Antibody mutations at the surface of a bacterial DUF4258 protein

A phenylalanine on a β-strand marks this site on the target, a bacterial DUF4258 domain-containing protein. The site's strands mix hydrophobic and acidic side chains, while its loops are largely polar. Every structure and every effect on binding described here comes from computational prediction, and none has been measured.

The target sequence is: MSRDKKQGHEMGWTTVVWNDDPQDGNIEHVEQHGLTVEEVEHVLSDFDRMEVSRRSGLPIIFGFLPDGRRVAVVIEEFDDSTVYPVTAFEVRV

The starting antibody Fv is: VH: QVQLVQSGAEVKKPGASVKVSCKAFGYTFTFYLIHWVRQAPGQGLEWVGWIFPMNGLTNYAQKFQGRVTMTRDTSISTAYMELSRLRSDDTAVYYCARSKPGIGGLDIWGQGTMVTVSS VL: DIQMTQSPSSVSASVGDRVTIACRASESIYLRLNWYQQRPGKAPQLLIYAASTLQSGVPSRFSGSGSGTDFTLTINSLQPEDFATYYCQQTFKRPWTFGGGTKLEIK

Folding the sequences together gives this model.
Amino acid sequence: MSRDKKQGHEMGWTTVVWNDDPQDGNIEHVEQHGLTVEEVEHVLSDFDRMEVSRRSGLPIIFGFLPDGRRVAVVIEEFDDSTVYPVTAFEVRV
Amino acid sequence: QVQLVQSGAEVKKPGASVKVSCKAFGYTFTFYLIHWVRQAPGQGLEWVGWIFPMNGLTNYAQKFQGRVTMTRDTSISTAYMELSRLRSDDTAVYYCARSKPGIGGLDIWGQGTMVTVSS
Amino acid sequence: DIQMTQSPSSVSASVGDRVTIACRASESIYLRLNWYQQRPGKAPQLLIYAASTLQSGVPSRFSGSGSGTDFTLTINSLQPEDFATYYCQQTFKRPWTFGGGTKLEIK
């Protein structure tokens, strides 16, 4: 099953995994970058670009928030319907 | 001290099932993936799959799909791997090991559980 | 499946030597390459993850390099405790596969 095409394909993710541990959890990681769980989920559901990070090999997706911010989300796909956001951050356009 | 402690050695006949346990100490069990990796005598390492204890999600190597079941009991910080319809080439040491989601490696390993399948 | 080919399959070296072990992936795995040490009768131990990042507590005589398909583990100033088998592992595409191992014998 190939996910090599980096185009705005509809992904079948129905579950986003959030870990609320204040030290090792991904909620704290995204909030330290000024993003909310809801904003990250928006990008996961409505992104326009997916790449494979040349540094880590993890998928990275890009999308716009309704307020105009451009956001990147680094993810791990646990399966075809389940995704774990590793980190997220605003990128300059 | 962070460690993973596995159940003892098992001897099984072909066609039986085995269930190996892996108990976590010294860290928050639900935050790390638990992988299972096996090693036949004199051979290399083979990945069986992983479980994410937080939600019970599993991922299995295709060759084990249908014969392996990974579960966990978060109240006792313990992961389990059950392998069914055993055959002689399932004879191996079975390791559990943890990783963070993302780019980390298998940083803590259990001591291994020898499973011998013989008629 | 991504095949991981290690070379050599075994190597003999003396204490103090520099040893290099190679690992090649059948397709690009970016930096998703880990190295493990396994002493006889023991579980593997993580040495290096993400191709070159040294795991905490691992002596600095171990280093890793490479990206894409070609990777190298280097042990500088070999010590008696380094007698072991070394495995690479890719974590880019499931099933996560290991190399066949390199047995390091100290003479």

Numbering runs sequentially along each chain and follows no antibody scheme. Antibody residues carry the label VH or VL, and unlabelled residues belong to the target.

In the starting model, that phenylalanine, Phe78, is surrounded by VH Trp50, VH Phe52 and VH Leu57 from CDR-H2 and by VH Pro101 from CDR-H3. CDR-H1 lies against Asn19 and Asp21, and CDR-L1 meets the stretch from Val52 to Leu58. Each step makes one mutation in the reference, meaning the best design so far, and is judged against it.

The first step, VL R94V in CDR-L3, is predicted to bind worse. The arginine hydrogen bonds to the backbone of Glu77 and Phe78, whereas the valine cannot be placed reliably. A short hydrocarbon side chain has no donors for such bonds, which probably explains the loss. The starting design remains the reference.

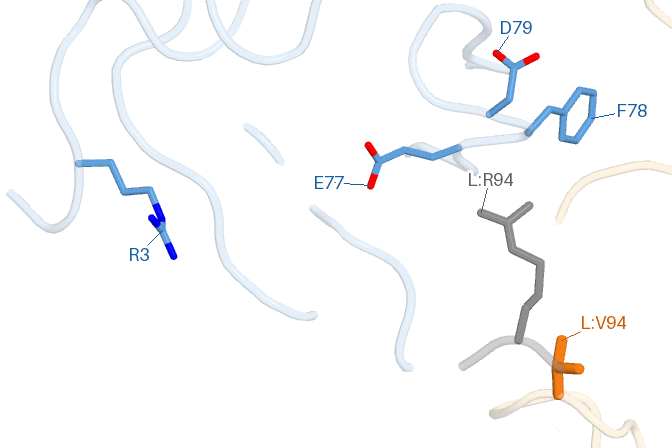
VL R94V is shown near Glu77, Phe78 and Asp79, with the old side chain gray, the new one orange and target residues blue. Each close-up shows one of several predicted models, with close polar atoms joined by dashes; only those that persist from model to model count as bonds in the text.

With VH N55I in CDR-H2, the predicted effect is strongly positive. The asparagine only grazes Val17, and the isoleucine grazes both Val17 and Thr82. Elsewhere, VH Lys100 gains a salt bridge to Asp24. A nonpolar side chain may suit the methyl groups of valine and threonine better than an amide does, but such light contacts do not by themselves explain so large a gain. This variant becomes the reference.

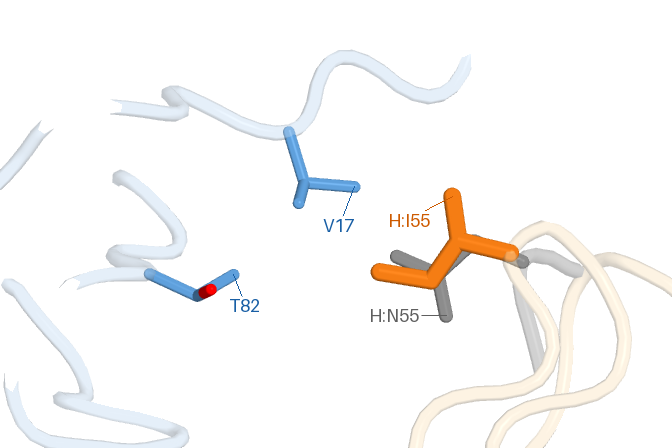
VH N55I is shown beside Val17 and Thr82.

Back in CDR-L3, VL R94L is expected to hurt. In this reference the arginine hydrogen bonds to the Phe78 backbone, and the leucine makes no consistent contact with the target. Leucine is longer than valine but equally unable to donate a side-chain hydrogen bond, so both results suggest a need for polar reach. VL Arg94 stays.

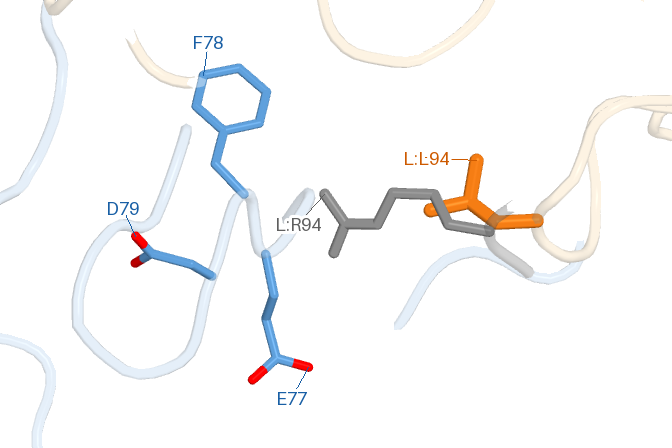
VL R94L is shown with Glu77, Phe78 and Asp79.

VH F31G, in CDR-H1, is predicted to bind far better. The phenylalanine rests against Asn19 and Asp21, while the glycine only brushes Asn19. With the ring gone, VH Thr28 hydrogen bonds to Asp21 and VH Tyr32 settles against Asp24, although VL Phe92 loses contact with Gly57. A plausible reading is that the bulky hydrophobic ring suits this polar loop poorly and keeps better partners away from it. A residue can touch the target and still be a liability. The mutation joins VH N55I in the reference.

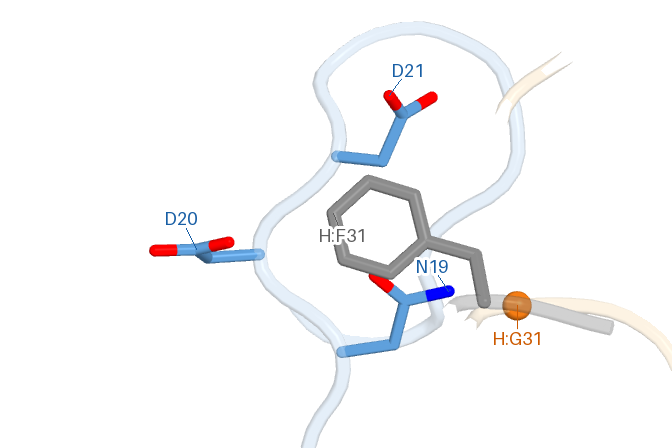
VH F31G is shown against Asn19, Asp20 and Asp21.

Two positions along, VH L33F is predicted to be beneficial. The leucine scarcely reaches Phe78, but the new phenylalanine packs against it. The larger, flatter side chain probably fills out the aromatic cluster around the target's ring, outweighing a lost contact between VL Arg32 and Ser56. The reference now carries VH N55I, VH F31G and VH L33F.

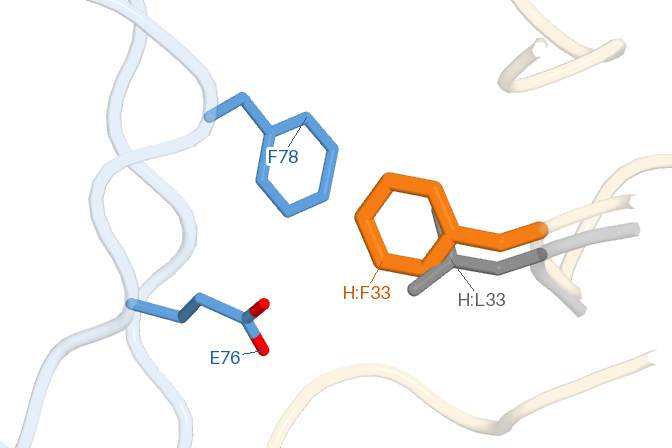
VH L33F is shown with Glu76 and Phe78.

The CDR-H2 mutation VH M54H is inferior by the score. The methionine lies against Asn19; the histidine instead hydrogen bonds to the backbone of Trp18, and VH Phe52 loses its contact with Val17. The new bond apparently does not repay the lost packing, perhaps because polar groups must give up bonds to water in order to pair. The methionine is kept.

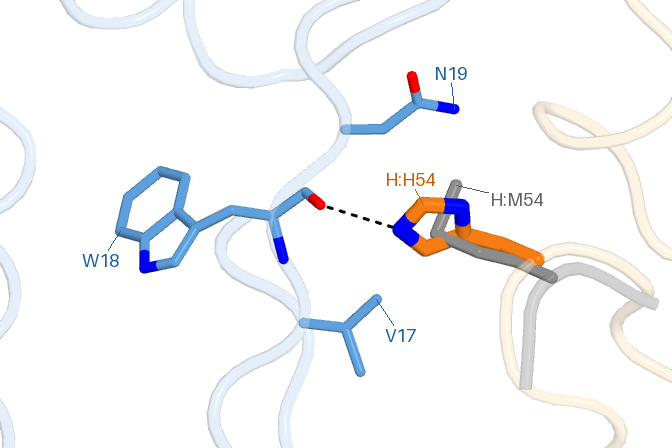
VH M54H is shown next to Val17, Trp18 and Asn19.

In CDR-H1, VH Y32L is predicted to be neutral. The tyrosine both packs against Asp24 and hydrogen bonds to it, and the leucine retains only the packing. This suggests that the hydrogen bond adds little on balance. With no clear gain, the reference keeps its tyrosine.

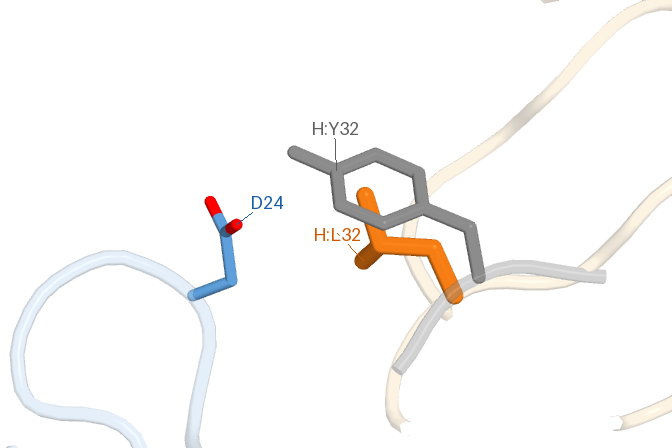
VH Y32L is shown beside Asp24.

For VH F52I in CDR-H2, the predicted effect is strongly negative. The phenylalanine spans Val17 and Phe78, whereas the isoleucine reaches only Phe78. VL Arg32 regains Ser56, but this does not compensate. Since both side chains are hydrophobic, the difference probably lies in shape: a broad ring can bridge two target residues that a smaller, branched group cannot. The mutation is dropped.

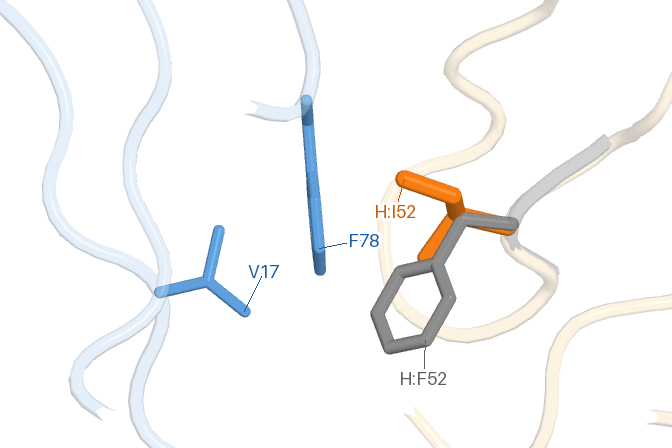
VH F52I is shown with Val17 and Phe78.

VH G102V, in CDR-H3, is predicted to be deleterious. The glycine's backbone hydrogen bonds to Glu76. The valine gives up that bond and contacts Val86, while VL Arg32 forms a salt bridge with Glu76. That these additions fall short suggests that the backbone bond from CDR-H3 is particularly valuable. The glycine remains.

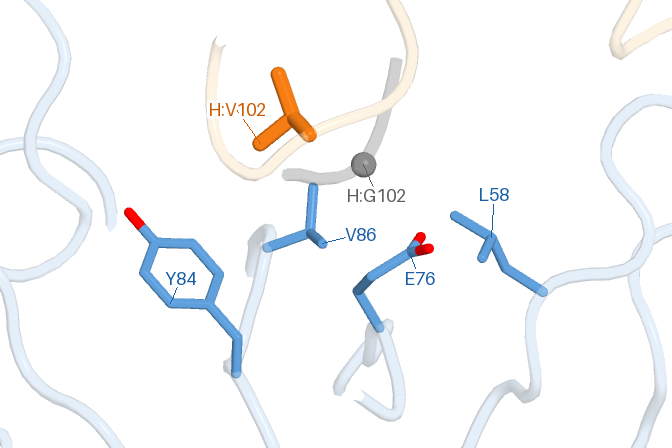
VH G102V is shown among Leu58, Glu76, Tyr84 and Val86.

At the same position, VH G102P leaves predicted binding about unchanged. Proline has no backbone NH, and it replaces the glycine's hydrogen bond with packing against Leu58, Glu76 and Val86. Its neighbour, VH Ile103, now contacts Glu76 and supplies a backbone hydrogen bond to it. Farther off, VL Tyr30 gains Arg54, while VH Lys100 loses Asp24 and VL Arg32 loses Gly57. The loop may break even because its bond to Glu76 survives, shifted by one residue. The reference stands.

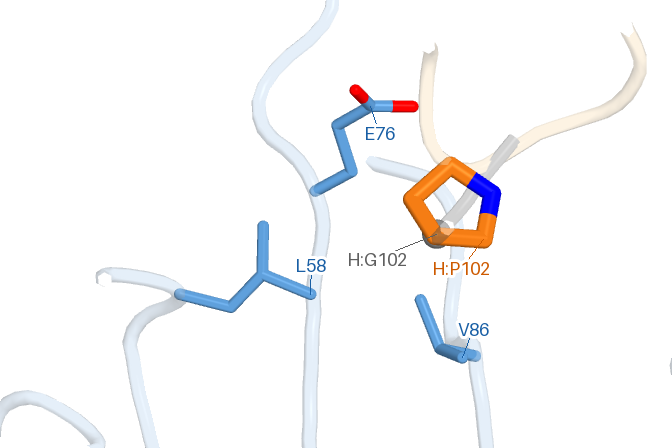
VH G102P is shown with Leu58, Glu76 and Val86.

VH M54V, in CDR-H2, is predicted to bind worse. The valine loses the methionine's contact with Asn19 and only skims Val17, though VL Arg32 picks up Ser56. Histidine and valine both forfeit the packing against Asn19, so methionine's length and flexibility seem to be what this position needs. The mutation is not retained.

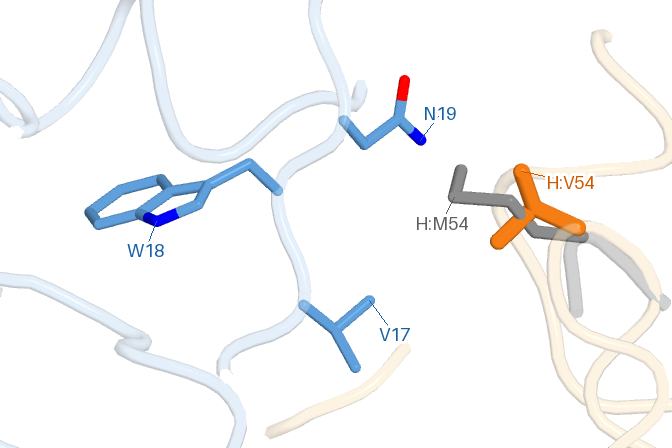
VH M54V is shown near Val17, Trp18 and Asn19.

The CDR-H3 mutation VH G102S is expected to hurt. Serine touches Val86, but the glycine's backbone bond to Glu76 disappears. VH Gly31 gains a backbone hydrogen bond to Asn19 and VL Tyr30 reaches Arg54 and Ser56, while VH Trp50 comes away from Phe78 and VL Arg32 from Gly57. Even a small side chain appears able to unseat the loop from Glu76. The reference is unchanged.

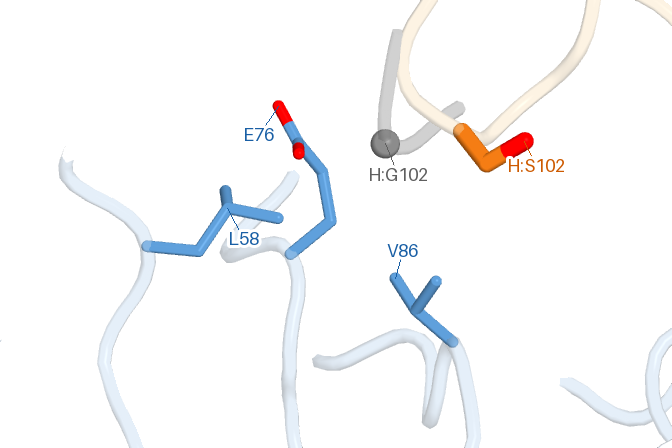
VH G102S is shown alongside Leu58, Glu76 and Val86.

One residue earlier, VH P101V has a negative predicted effect. The valine keeps the proline's contacts with Phe78 and Tyr84 and adds Glu76, so the local contacts do not explain the result. VH Phe52 does lose Val17, and proline's restraint on the backbone may also help to shape CDR-H3. The proline stays.

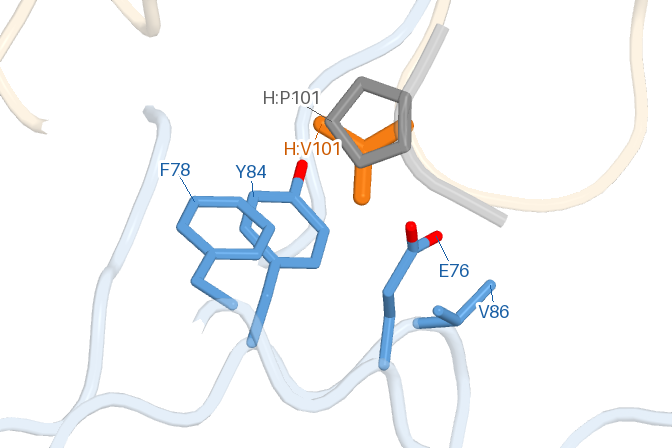
VH P101V is shown with Glu76, Phe78, Tyr84 and Val86.

VH P101R is far inferior by the score. The arginine forms a salt bridge with Glu76 and still meets Tyr84, but it lacks the proline's contact with Phe78, and VH Trp50 loses that ring too. VL Tyr30 gains Arg54 and Ser56, and VL Phe92 replaces VL Arg32 at Gly57. The likely lesson is that a matched charge pair cannot make up for opening the hydrophobic cluster around Phe78. The variant is set aside.

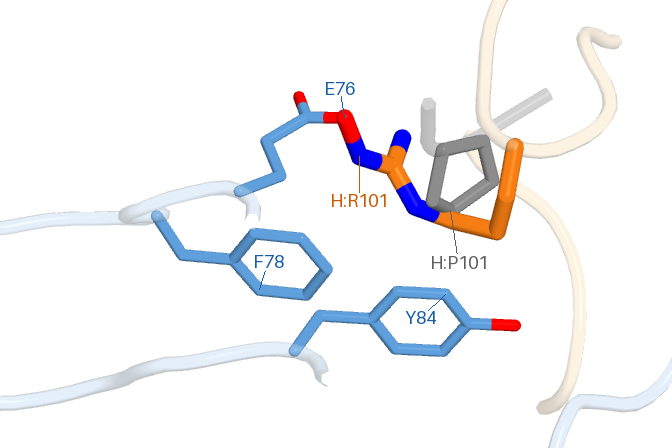
VH P101R is shown beside Glu76, Phe78 and Tyr84.

In CDR-H1, VH Y32H is expected to make little difference. Like leucine, the histidine packs against Asp24 without the tyrosine's hydrogen bond. Three chemically different side chains thus fare alike, which suggests that contact with Asp24 is enough here. The tyrosine is retained.

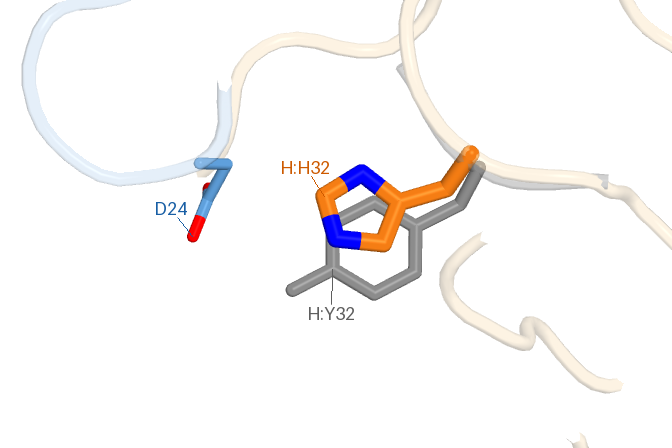
VH Y32H is shown next to Asp24.

VH G102F, in CDR-H3, is predicted to bind worse. The ring meets Val86, and the backbone bond to Glu76 is lost, as is the contact of VL Arg32 with Gly57. New backbone hydrogen bonds link VH Gly31 to Asn19 and VL Leu31 to Arg55, and VL Tyr30 touches Ser56, but these do not make up the difference. Valine, serine and phenylalanine differ widely in size and polarity, so their shared loss of the Glu76 bond is the likeliest cause. The glycine is kept.

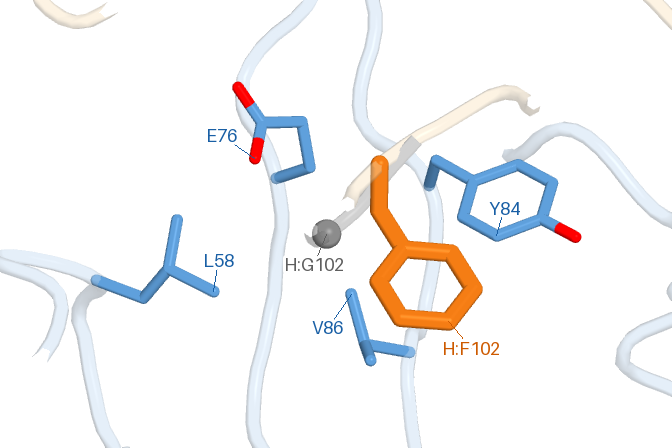
VH G102F is shown among Leu58, Glu76, Tyr84 and Val86.

The best design overall combines VH F31G, VH L33F and VH N55I. It is predicted to bind far better than the start, and its interface is modelled with confidence.

Its sequence is: VH: QVQLVQSGAEVKKPGASVKVSCKAFGYTFTGYFIHWVRQAPGQGLEWVGWIFPMIGLTNYAQKFQGRVTMTRDTSISTAYMELSRLRSDDTAVYYCARSKPGIGGLDIWGQGTMVTVSS VL: DIQMTQSPSSVSASVGDRVTIACRASESIYLRLNWYQQRPGKAPQLLIYAASTLQSGVPSRFSGSGSGTDFTLTINSLQPEDFATYYCQQTFKRPWTFGGGTKLEIK

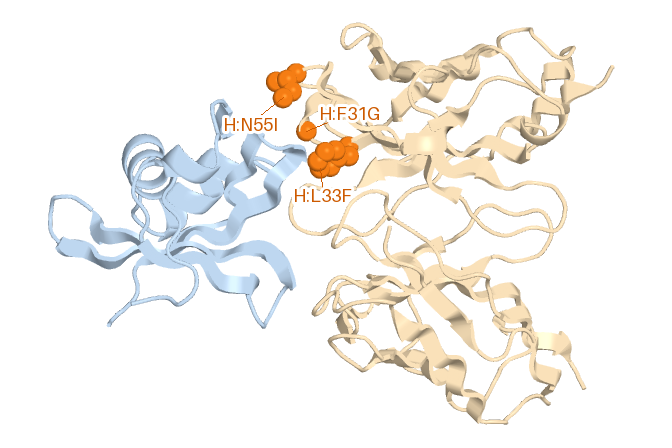
The whole final complex is shown with the target pale blue, the antibody pale orange and the side chains that differ from the start as orange spheres.

Against this target, the predictions favor a close hydrophobic enclosure of Phe78. That means phenylalanine at VH 33, a phenylalanine at VH 52 that also reaches Val17, and proline at VH 101 against Phe78 and Tyr84. VH Trp50 and VH Leu57 complete the enclosure in the model, although neither is varied here. Nearby, the preferred residues are methionine at VH 54, lying against Asn19, and isoleucine over asparagine at VH 55.

Around that core, the predictions favor arginine at VL 94, bonding to the backbone of Glu77 and Phe78, and a CDR-H3 backbone that bonds to Glu76, which either glycine or proline at VH 102 allows. Facing the polar loop, glycine is preferred at VH 31, while VH 32 accepts tyrosine, leucine or histidine. The choices to avoid are a bulky hydrophobic ring at VH 31, aliphatic residues at VL 94, and mutations that gain a new contact at the expense of the packing around Phe78 and Val17 or the backbone bond to Glu76.